An antibody Fv against an Oceanospirillaceae response regulator

The starting design was an antibody Fv modelled across the helices, strand and loops of one face of a response regulator from an Oceanospirillaceae bacterium. The target sequence may represent just one domain of the protein. All structures and outcomes here were computed, and no affinity was measured.

Target: MKRSVLIIDDDQFTVEAAREMLAPYYKLFFAIEAKTGLNIALRHKPDLILLDLKMPKLGGFEFIEAYRKAADDEMPFIVMSAHTSDEMKHRADELGVLYFIEKPLNATFLPLAIEAIFEGLDLQKQQGISSKQ

Starting design: VH: DVQLQESGPSLVKPSQTLSLTCSVTGDFIRFSIWSWIRKFPGNRLEYMGFVFFNNYTRYNPSLKSRISITRDTSKNQYYLDLNSVTTEDTATYYCANFPPEYWGQGTLVTVSA VL: DIVLTQSPATLSVTPGNSVSLSCRASQSVDIYLHWYQQKSHESPRLLIKYASQLESGIPSRFSGSGSGTDFTLSINSVETEDFGMYFCQQFQSEPLTFGGGTKLEIK

The two are predicted to dock like this:
Amino acid sequence: MKRSVLIIDDDQFTVEAAREMLAPYYKLFFAIEAKTGLNIALRHKPDLILLDLKMPKLGGFEFIEAYRKAADDEMPFIVMSAHTSDEMKHRADELGVLYFIEKPLNATFLPLAIEAIFEGLDLQKQQGISSKQ
Amino acid sequence: DVQLQESGPSLVKPSQTLSLTCSVTGDFIRFSIWSWIRKFPGNRLEYMGFVFFNNYTRYNPSLKSRISITRDTSKNQYYLDLNSVTTEDTATYYCANFPPEYWGQGTLVTVSA
Amino acid sequence: DIVLTQSPATLSVTPGNSVSLSCRASQSVDIYLHWYQQKSHESPRLLIKYASQLESGIPSRFSGSGSGTDFTLSINSVETEDFGMYFCQQFQSEPLTFGGGTKLEIK
């Protein structure tokens, strides 16, 4: 019934903040390591992955590439970063990322951004279902 | 760098619709949320609303029945329509990203009979 | 709506002196507060984001502090180009709101 969101960020304080902001609205999964996050994503198939770009060992863009090699689906990604650049945004766009959030996270606007993304995905399914029928 | 420029009429009659365009240029704008803000005579600023790349919108409740913000991705343009204007809508109108960091130059719109 | 109250409304200062501008919120906005400068016939210019982060290209004589409900913009050794209007703006809660502004003018 509730949509699910997986949050992957090695900063435990960011993970706890996201839990407080999103738990009223969504079923949540969490990972503080990219490998753990990948295992959760493949097993539970969340409706959306919210992903930090700068993580030890496996960065967020490499995570997306790894997920797409391991799964044959159109998993929606939103990425977050404390520091942004045009190069990061271009790479996110090339990888089909739906949105880019600058940290620090905001309790009002993080849920709003996720709502906007889900509404956009629903419109695409509605239009795609109509054209396939 | 992102650049924003407002365009539209400088004079609108009461009861008409005020329609403005924001043209956006820059290296990368796909993830930006775009906003409209106005400054009244007397230096009061009012945040009007914003639009996502997927047409999701949020409006200041004070304007909710009169305002529409839309976009044309192929032109990198964003639009403000404000219906049923009165002289109290006279202001300088700005487009900006969200949260506002880059602002257009602003365009003064006078609502007068 | 969150009301941002800026004080003083007008601040007269001799160049070279330091000033502090106040912004008070009617309820907590955490750190989600920006400061802008607006000179006559210009667009607002972002000075400080997230209460205390100096925007790239802004002189280091500008600084911001505070969290929750009380915020301060400080200008060390005011220069003649600093005169104009200063606004705070919160983005913790919809609708986003601005303060009424402080006019910084030459004494």

Numbering is sequential along each chain, not a standard antibody scheme. Binder residues are marked heavy or light, and unmarked residues belong to the target.

In CDR-H1, heavy F28 and F31 lay against the helix bearing K89 and D93, and heavy R30 formed a salt bridge with D93. In CDR-H2, heavy F52, F53 and Y56 covered the helix around A116. Heavy F50 and F98 and light E94 and L96 surrounded the target's F109, while the light chain also followed the loop from P104 to N106. Each trial mutated the best design so far, the incumbent, and was compared with it.

Trial 1. Heavy I33V and R58G with light I31L and Y50F ranked far lower. Heavy V33 still touched Y99, but glycine left nothing to replace the packing of heavy R58 on L112. Light residue 50 shifted from P104 to N106, and light residue 31 lost its marginal contact with P104. Weaker coverage of L112 and P104 may both have contributed.

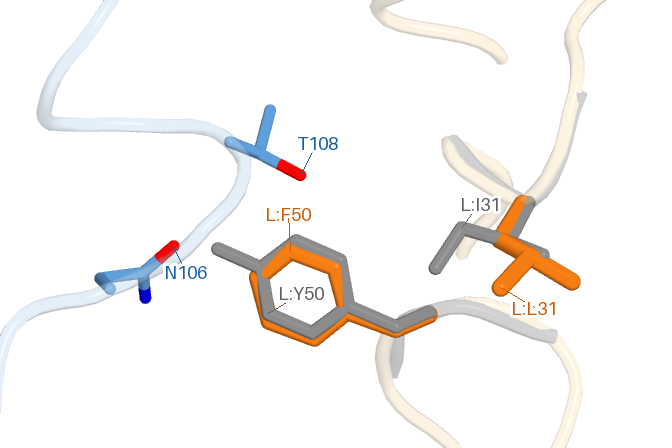
Light Y50F and I31L near target N106 and T108, with the old binder laid onto the new pose, old side chains gray, new ones orange and target residues blue. In every panel, a dashed line is a polar contact in that particular model; the text counts only contacts that most of the models share.

Trial 2. With heavy F31Y and F52L and light F91G and L96H, computed binding fell sharply. No reliable pose emerged, so the new contacts are unknown. The mutations touched several parts of the interface at once: heavy F31 had reached from K89 to F100, heavy F52 had covered A113 and A116, light F91 had made a backbone hydrogen bond to N106, and light L96 had rested on F109.

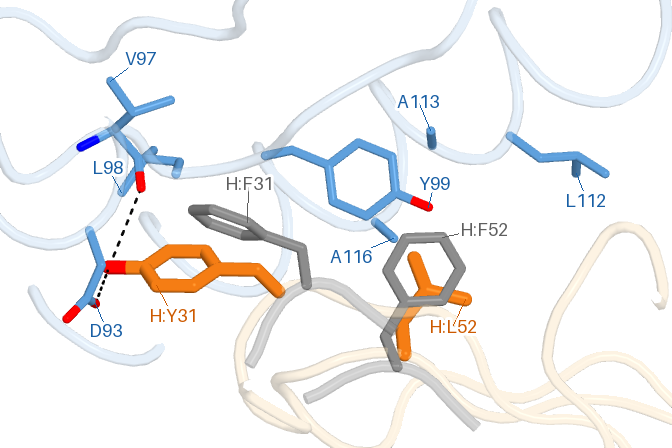
Heavy F31Y and F52L, shown with target D93, Y99, A113, A116 and their neighbours.

Trial 3. Heavy D27A and I33F greatly reduced predicted binding. Alanine left D86, removing a close approach of like charges, and heavy F33 reached beyond Y99 to A113 and A116. However, heavy F31 lost K89 and Y99, and heavy F52 lost A113. The added ring may have displaced its neighbours.

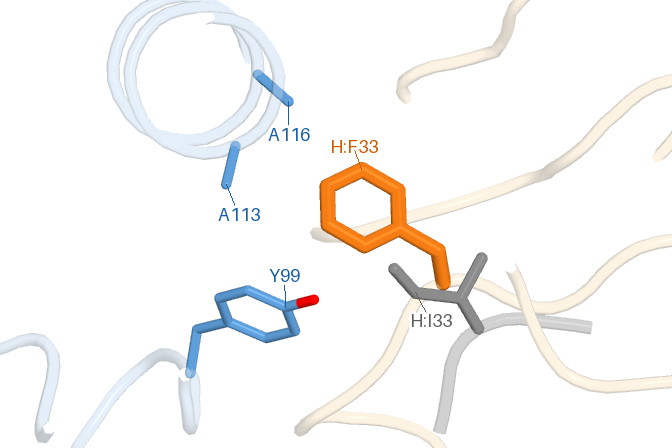
Heavy I33F beside target Y99, A113 and A116.

Trial 4. Heavy F52W paired with light F91P ranked far below the incumbent. The complex could not be placed with confidence. Tryptophan may be too large against A113 and A116, and proline may distort the CDR-L3 backbone that bonded to N106, but neither was tested alone.

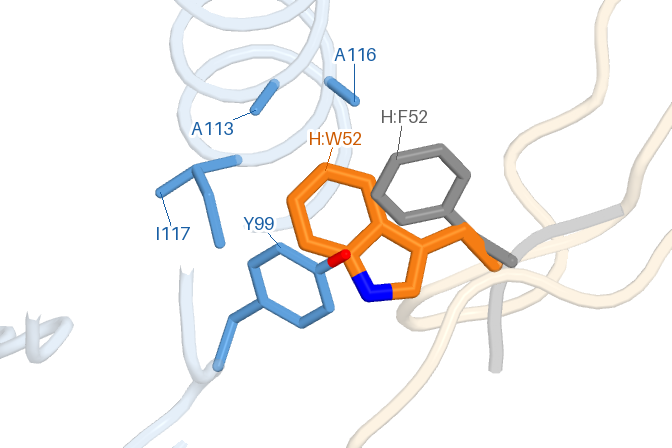
Heavy F52W with target Y99, A113, A116 and I117.

Trial 5. On introducing heavy D27N and R58K and light S93T, the modelled interface deteriorated severely. Heavy N27 lost D86, heavy K58 lost L112, and heavy F28 came away from D93. Light residue 93 only grazed T108, as before. Lysine preserved the charge of heavy R58 without its contact, suggesting that the arginine's shape mattered.

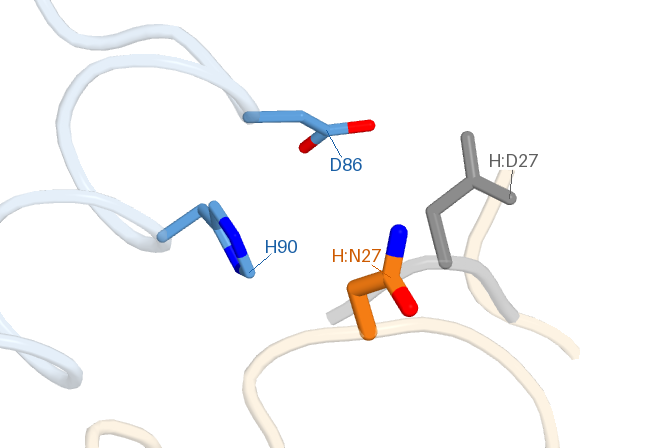
Heavy D27N near target D86 and H90.

Trial 6. Heavy I33Q, F52I and Y56K with light Y32F improved predicted binding. Heavy Y56 had hydrogen-bonded to E115, whereas the lysine formed salt bridges with both E115 and E119 and packed on L112 and A116. A long cationic side chain suits this acidic edge of a hydrophobic patch, so it is a plausible contributor. Heavy I52 kept A116 and exchanged A113 for L112, while heavy Q33 only brushed Y99. Light F32 stayed on L105 and N106 without the tyrosine's hydrogen bond. Elsewhere, heavy D27 left D86 for a salt bridge with K89. All four mutations entered the new incumbent.

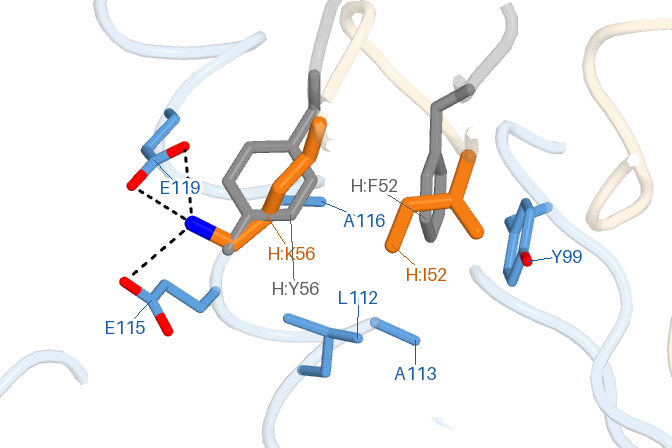
Heavy Y56K and F52I with target L112, E115, A116, E119 and nearby residues.

Trial 7. Heavy F53I with light F91D and E94V left predicted binding essentially unchanged. Heavy I53 retained Y99 and I117 but gave up A116 and the target's C-terminal tail. Light D91 preserved the hydrogen bond to N106, which runs through the binder's backbone and needs no ring. Light V94 lost F109, while heavy S32 and Q33 gained hydrogen bonds. Gains and losses may have cancelled, and the incumbent stayed.

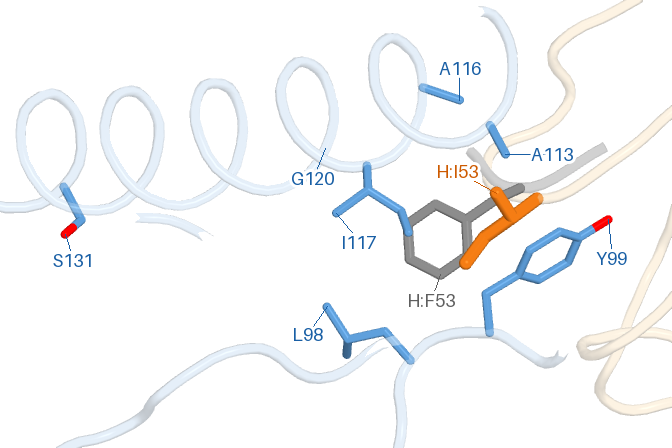
Heavy F53I among target residues including Y99, A116, I117 and S131.

Trial 8. Computed binding went up with heavy F31L and light E94L. Heavy L31 covered less surface than phenylalanine but kept K89 and Y99 and made a main-chain hydrogen bond with F100. Heavy S32 also bonded to K89, so the smaller side chain may have let the loop settle against the target's strand. Light L94 packed on T108 as well as F109, replacing a charge beside an aromatic ring with a hydrocarbon. Both mutations were carried forward, their separate contributions unknown.

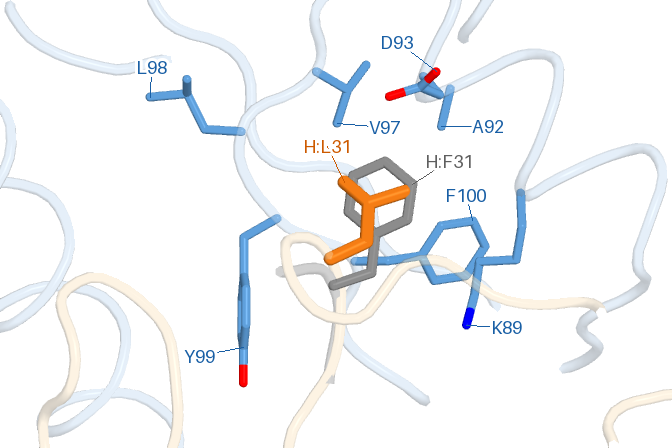
Heavy F31L with target K89, D93, Y99, F100 and adjoining residues.

Trial 9. Heavy F50L and light F32N ranked lower. Heavy F50 had packed on F109 and L112, and leucine held neither. Light N32 lost L105 and scarcely reached N106. Light L94 and L96 also came off F109, and the salt bridge between light K49 and E102 disappeared. New hydrogen bonds to Y99 apparently did not make up for these losses.

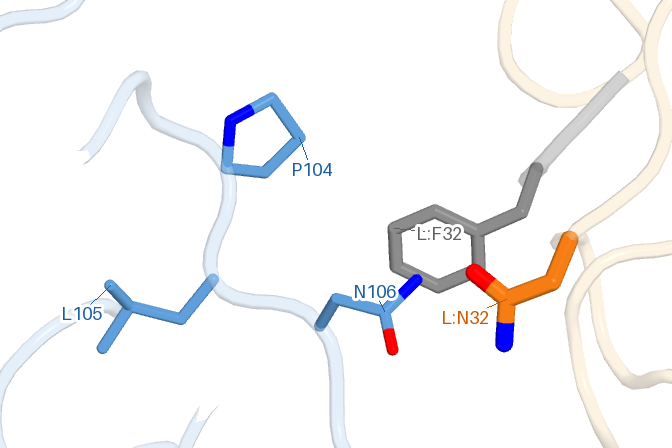
Light F32N beside target P104, L105 and N106.

Trial 10. The combination of heavy F28Y, S32V and R58D with light L96R sent computed binding steeply down. There was no trustworthy pose to inspect. Valine could not supply the hydroxyl with which heavy S32 had bonded to K89, and heavy F28 had lain on the same helix. The other mutations put an acid at the position facing L112 and a base at the one facing F109, plausibly poor matches for those hydrophobic residues.

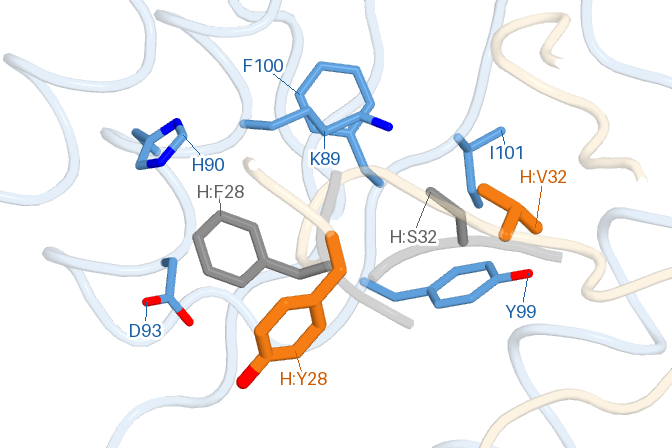
Heavy S32V and F28Y near target K89, H90, D93 and Y99, with the variant laid onto the earlier design's pose.

Trial 11. With heavy F53V, F98N and P99N, the modelled interface improved. Valine kept Y99 and I117 while releasing L98 and A116. In CDR-H3, contact with F109 passed from heavy residue 98 to heavy N99, leaving heavy N98 barely in reach of E102. Heavy Q33 also met F109, heavy I52 moved from A116 to Y99, and heavy N54 regained a hydrogen bond to the A116 backbone. Removing two rings may have let the loops fit more closely. The three mutations joined the incumbent together.

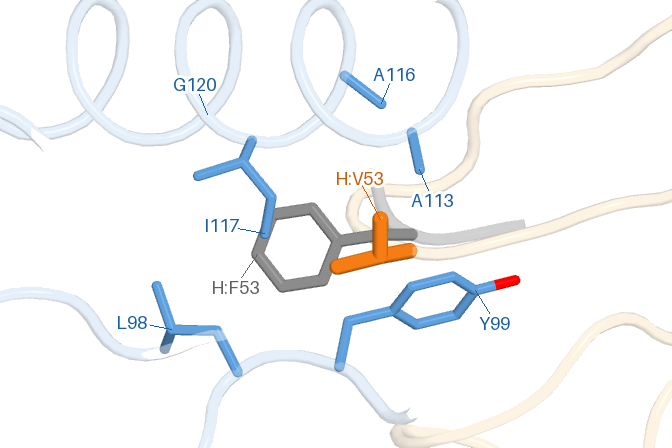
Heavy F53V with target Y99, A116, I117 and surrounding residues.

Trial 12. Predicted binding was much reduced by heavy D27W, R30Y and V53W with light L96E. The pose was too uncertain to assign contacts. Heavy D27 and R30 had supplied the salt bridges to K89 and D93, which aromatic residues cannot form. The set also added bulk where heavy V53 had met Y99 and I117, and put a charge where light L96 had met F109.

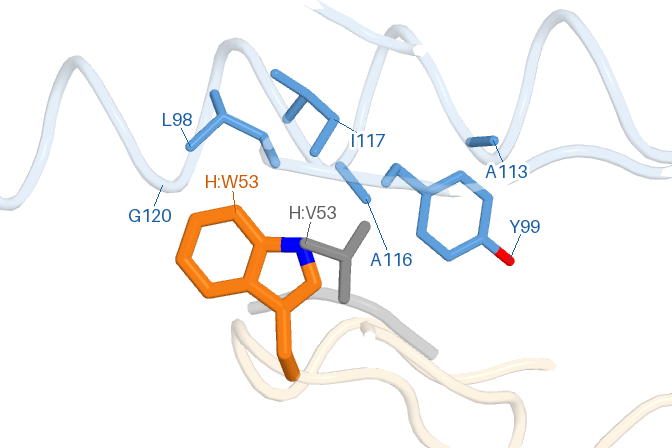
Heavy V53W shown with target L98, Y99, I117 and their neighbours.

Trial 13. Heavy Q33Y and light Y50W ranked below the incumbent. Heavy Y33 kept F109, and light W50 added E102 to its contact with P104. Yet packing was lost between heavy D27 and K89, heavy L31 and D93, and heavy I52 and L112. As in trial 3, a ring at heavy position 33 coincided with disturbed neighbours, hinting at limited room.

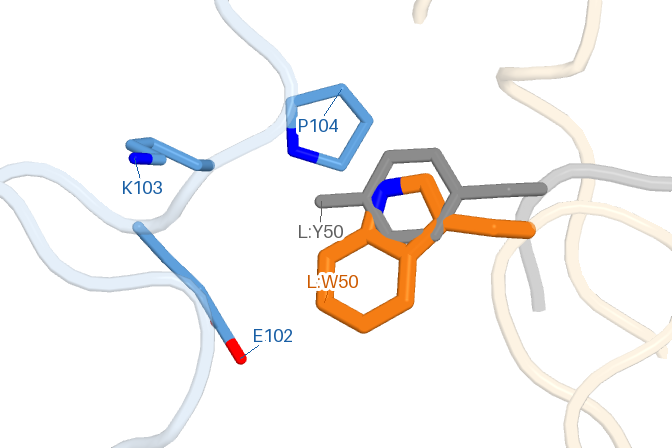
Light Y50W beside target E102, K103 and P104.

Trial 14. Computed binding went down with heavy F28V, F50Y and N99S and light F91Y. Heavy V28 no longer reached H90, and heavy Y50 kept F109 but lost L112. Heavy S99 left F109, as did heavy Q33, while light Y91 made the same contacts as phenylalanine. Thinner packing around F109 and L112 is one likely explanation.

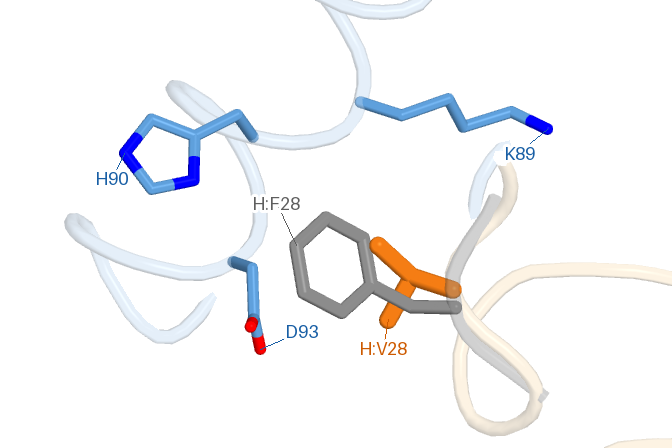
Heavy F28V with target K89, H90 and D93.

Trial 15. Heavy F50W, I52T and R58Y caused the modelled interface to deteriorate. Tryptophan retained F109 and L112. Threonine, however, traded packing on Y99, L112 and A113 for a hydrogen bond to Y99, and heavy Y58 lost L112. Heavy Q33 and N99 also withdrew from F109. The polar contact seems not to have compensated for the lost packing.

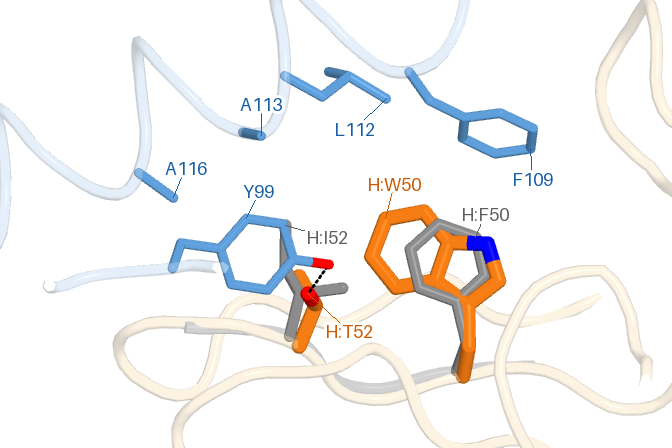
Heavy I52T and F50W with target Y99, F109, L112, A113 and A116.

The best design overall came from trial 11. It ranked far higher than the start and had a confidently predicted interface, carrying heavy F31L, I33Q, F52I, F53V, Y56K, F98N and P99N with light Y32F and E94L.

Final design: VH: DVQLQESGPSLVKPSQTLSLTCSVTGDFIRLSQWSWIRKFPGNRLEYMGFVIVNNKTRYNPSLKSRISITRDTSKNQYYLDLNSVTTEDTATYYCANNNPEYWGQGTLVTVSA VL: DIVLTQSPATLSVTPGNSVSLSCRASQSVDIFLHWYQQKSHESPRLLIKYASQLESGIPSRFSGSGSGTDFTLSINSVETEDFGMYFCQQFQSLPLTFGGGTKLEIK

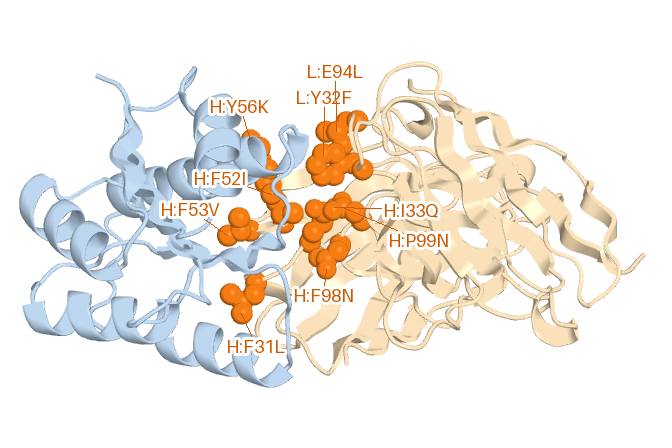
The whole final complex, with the target pale blue, the binder pale orange and side chains that differ from the start as orange spheres.

Because mutations always came in groups, preferences at single positions remain inferences. The predictions favor close packing around the target's F109 and L112, supplied by phenylalanine at heavy 50, arginine at heavy 58 and leucines at light 94 and 96, with heavy Q33 and N99 alongside. Near Y99, they favor compact aliphatic residues: leucine at heavy 31, isoleucine at heavy 52 and valine at heavy 53. Rings were retained at heavy 28, against H90, and at light 32 and 50, along the P104 to N106 loop.

Around this core, the models favor complementary charges, with heavy D27 facing K89, heavy R30 facing D93 and heavy K56 facing E115 and E119. Hydrogen bonds from heavy S32 to K89, and through the binder's backbone to F100, N106 and T108, complete the fit. The changes to avoid, on these predictions, are rings at heavy 33, tryptophan at heavy 52 or 53, polar or charged residues at light 96, glycine or proline at light 91, and mutations that uncover F109 or L112.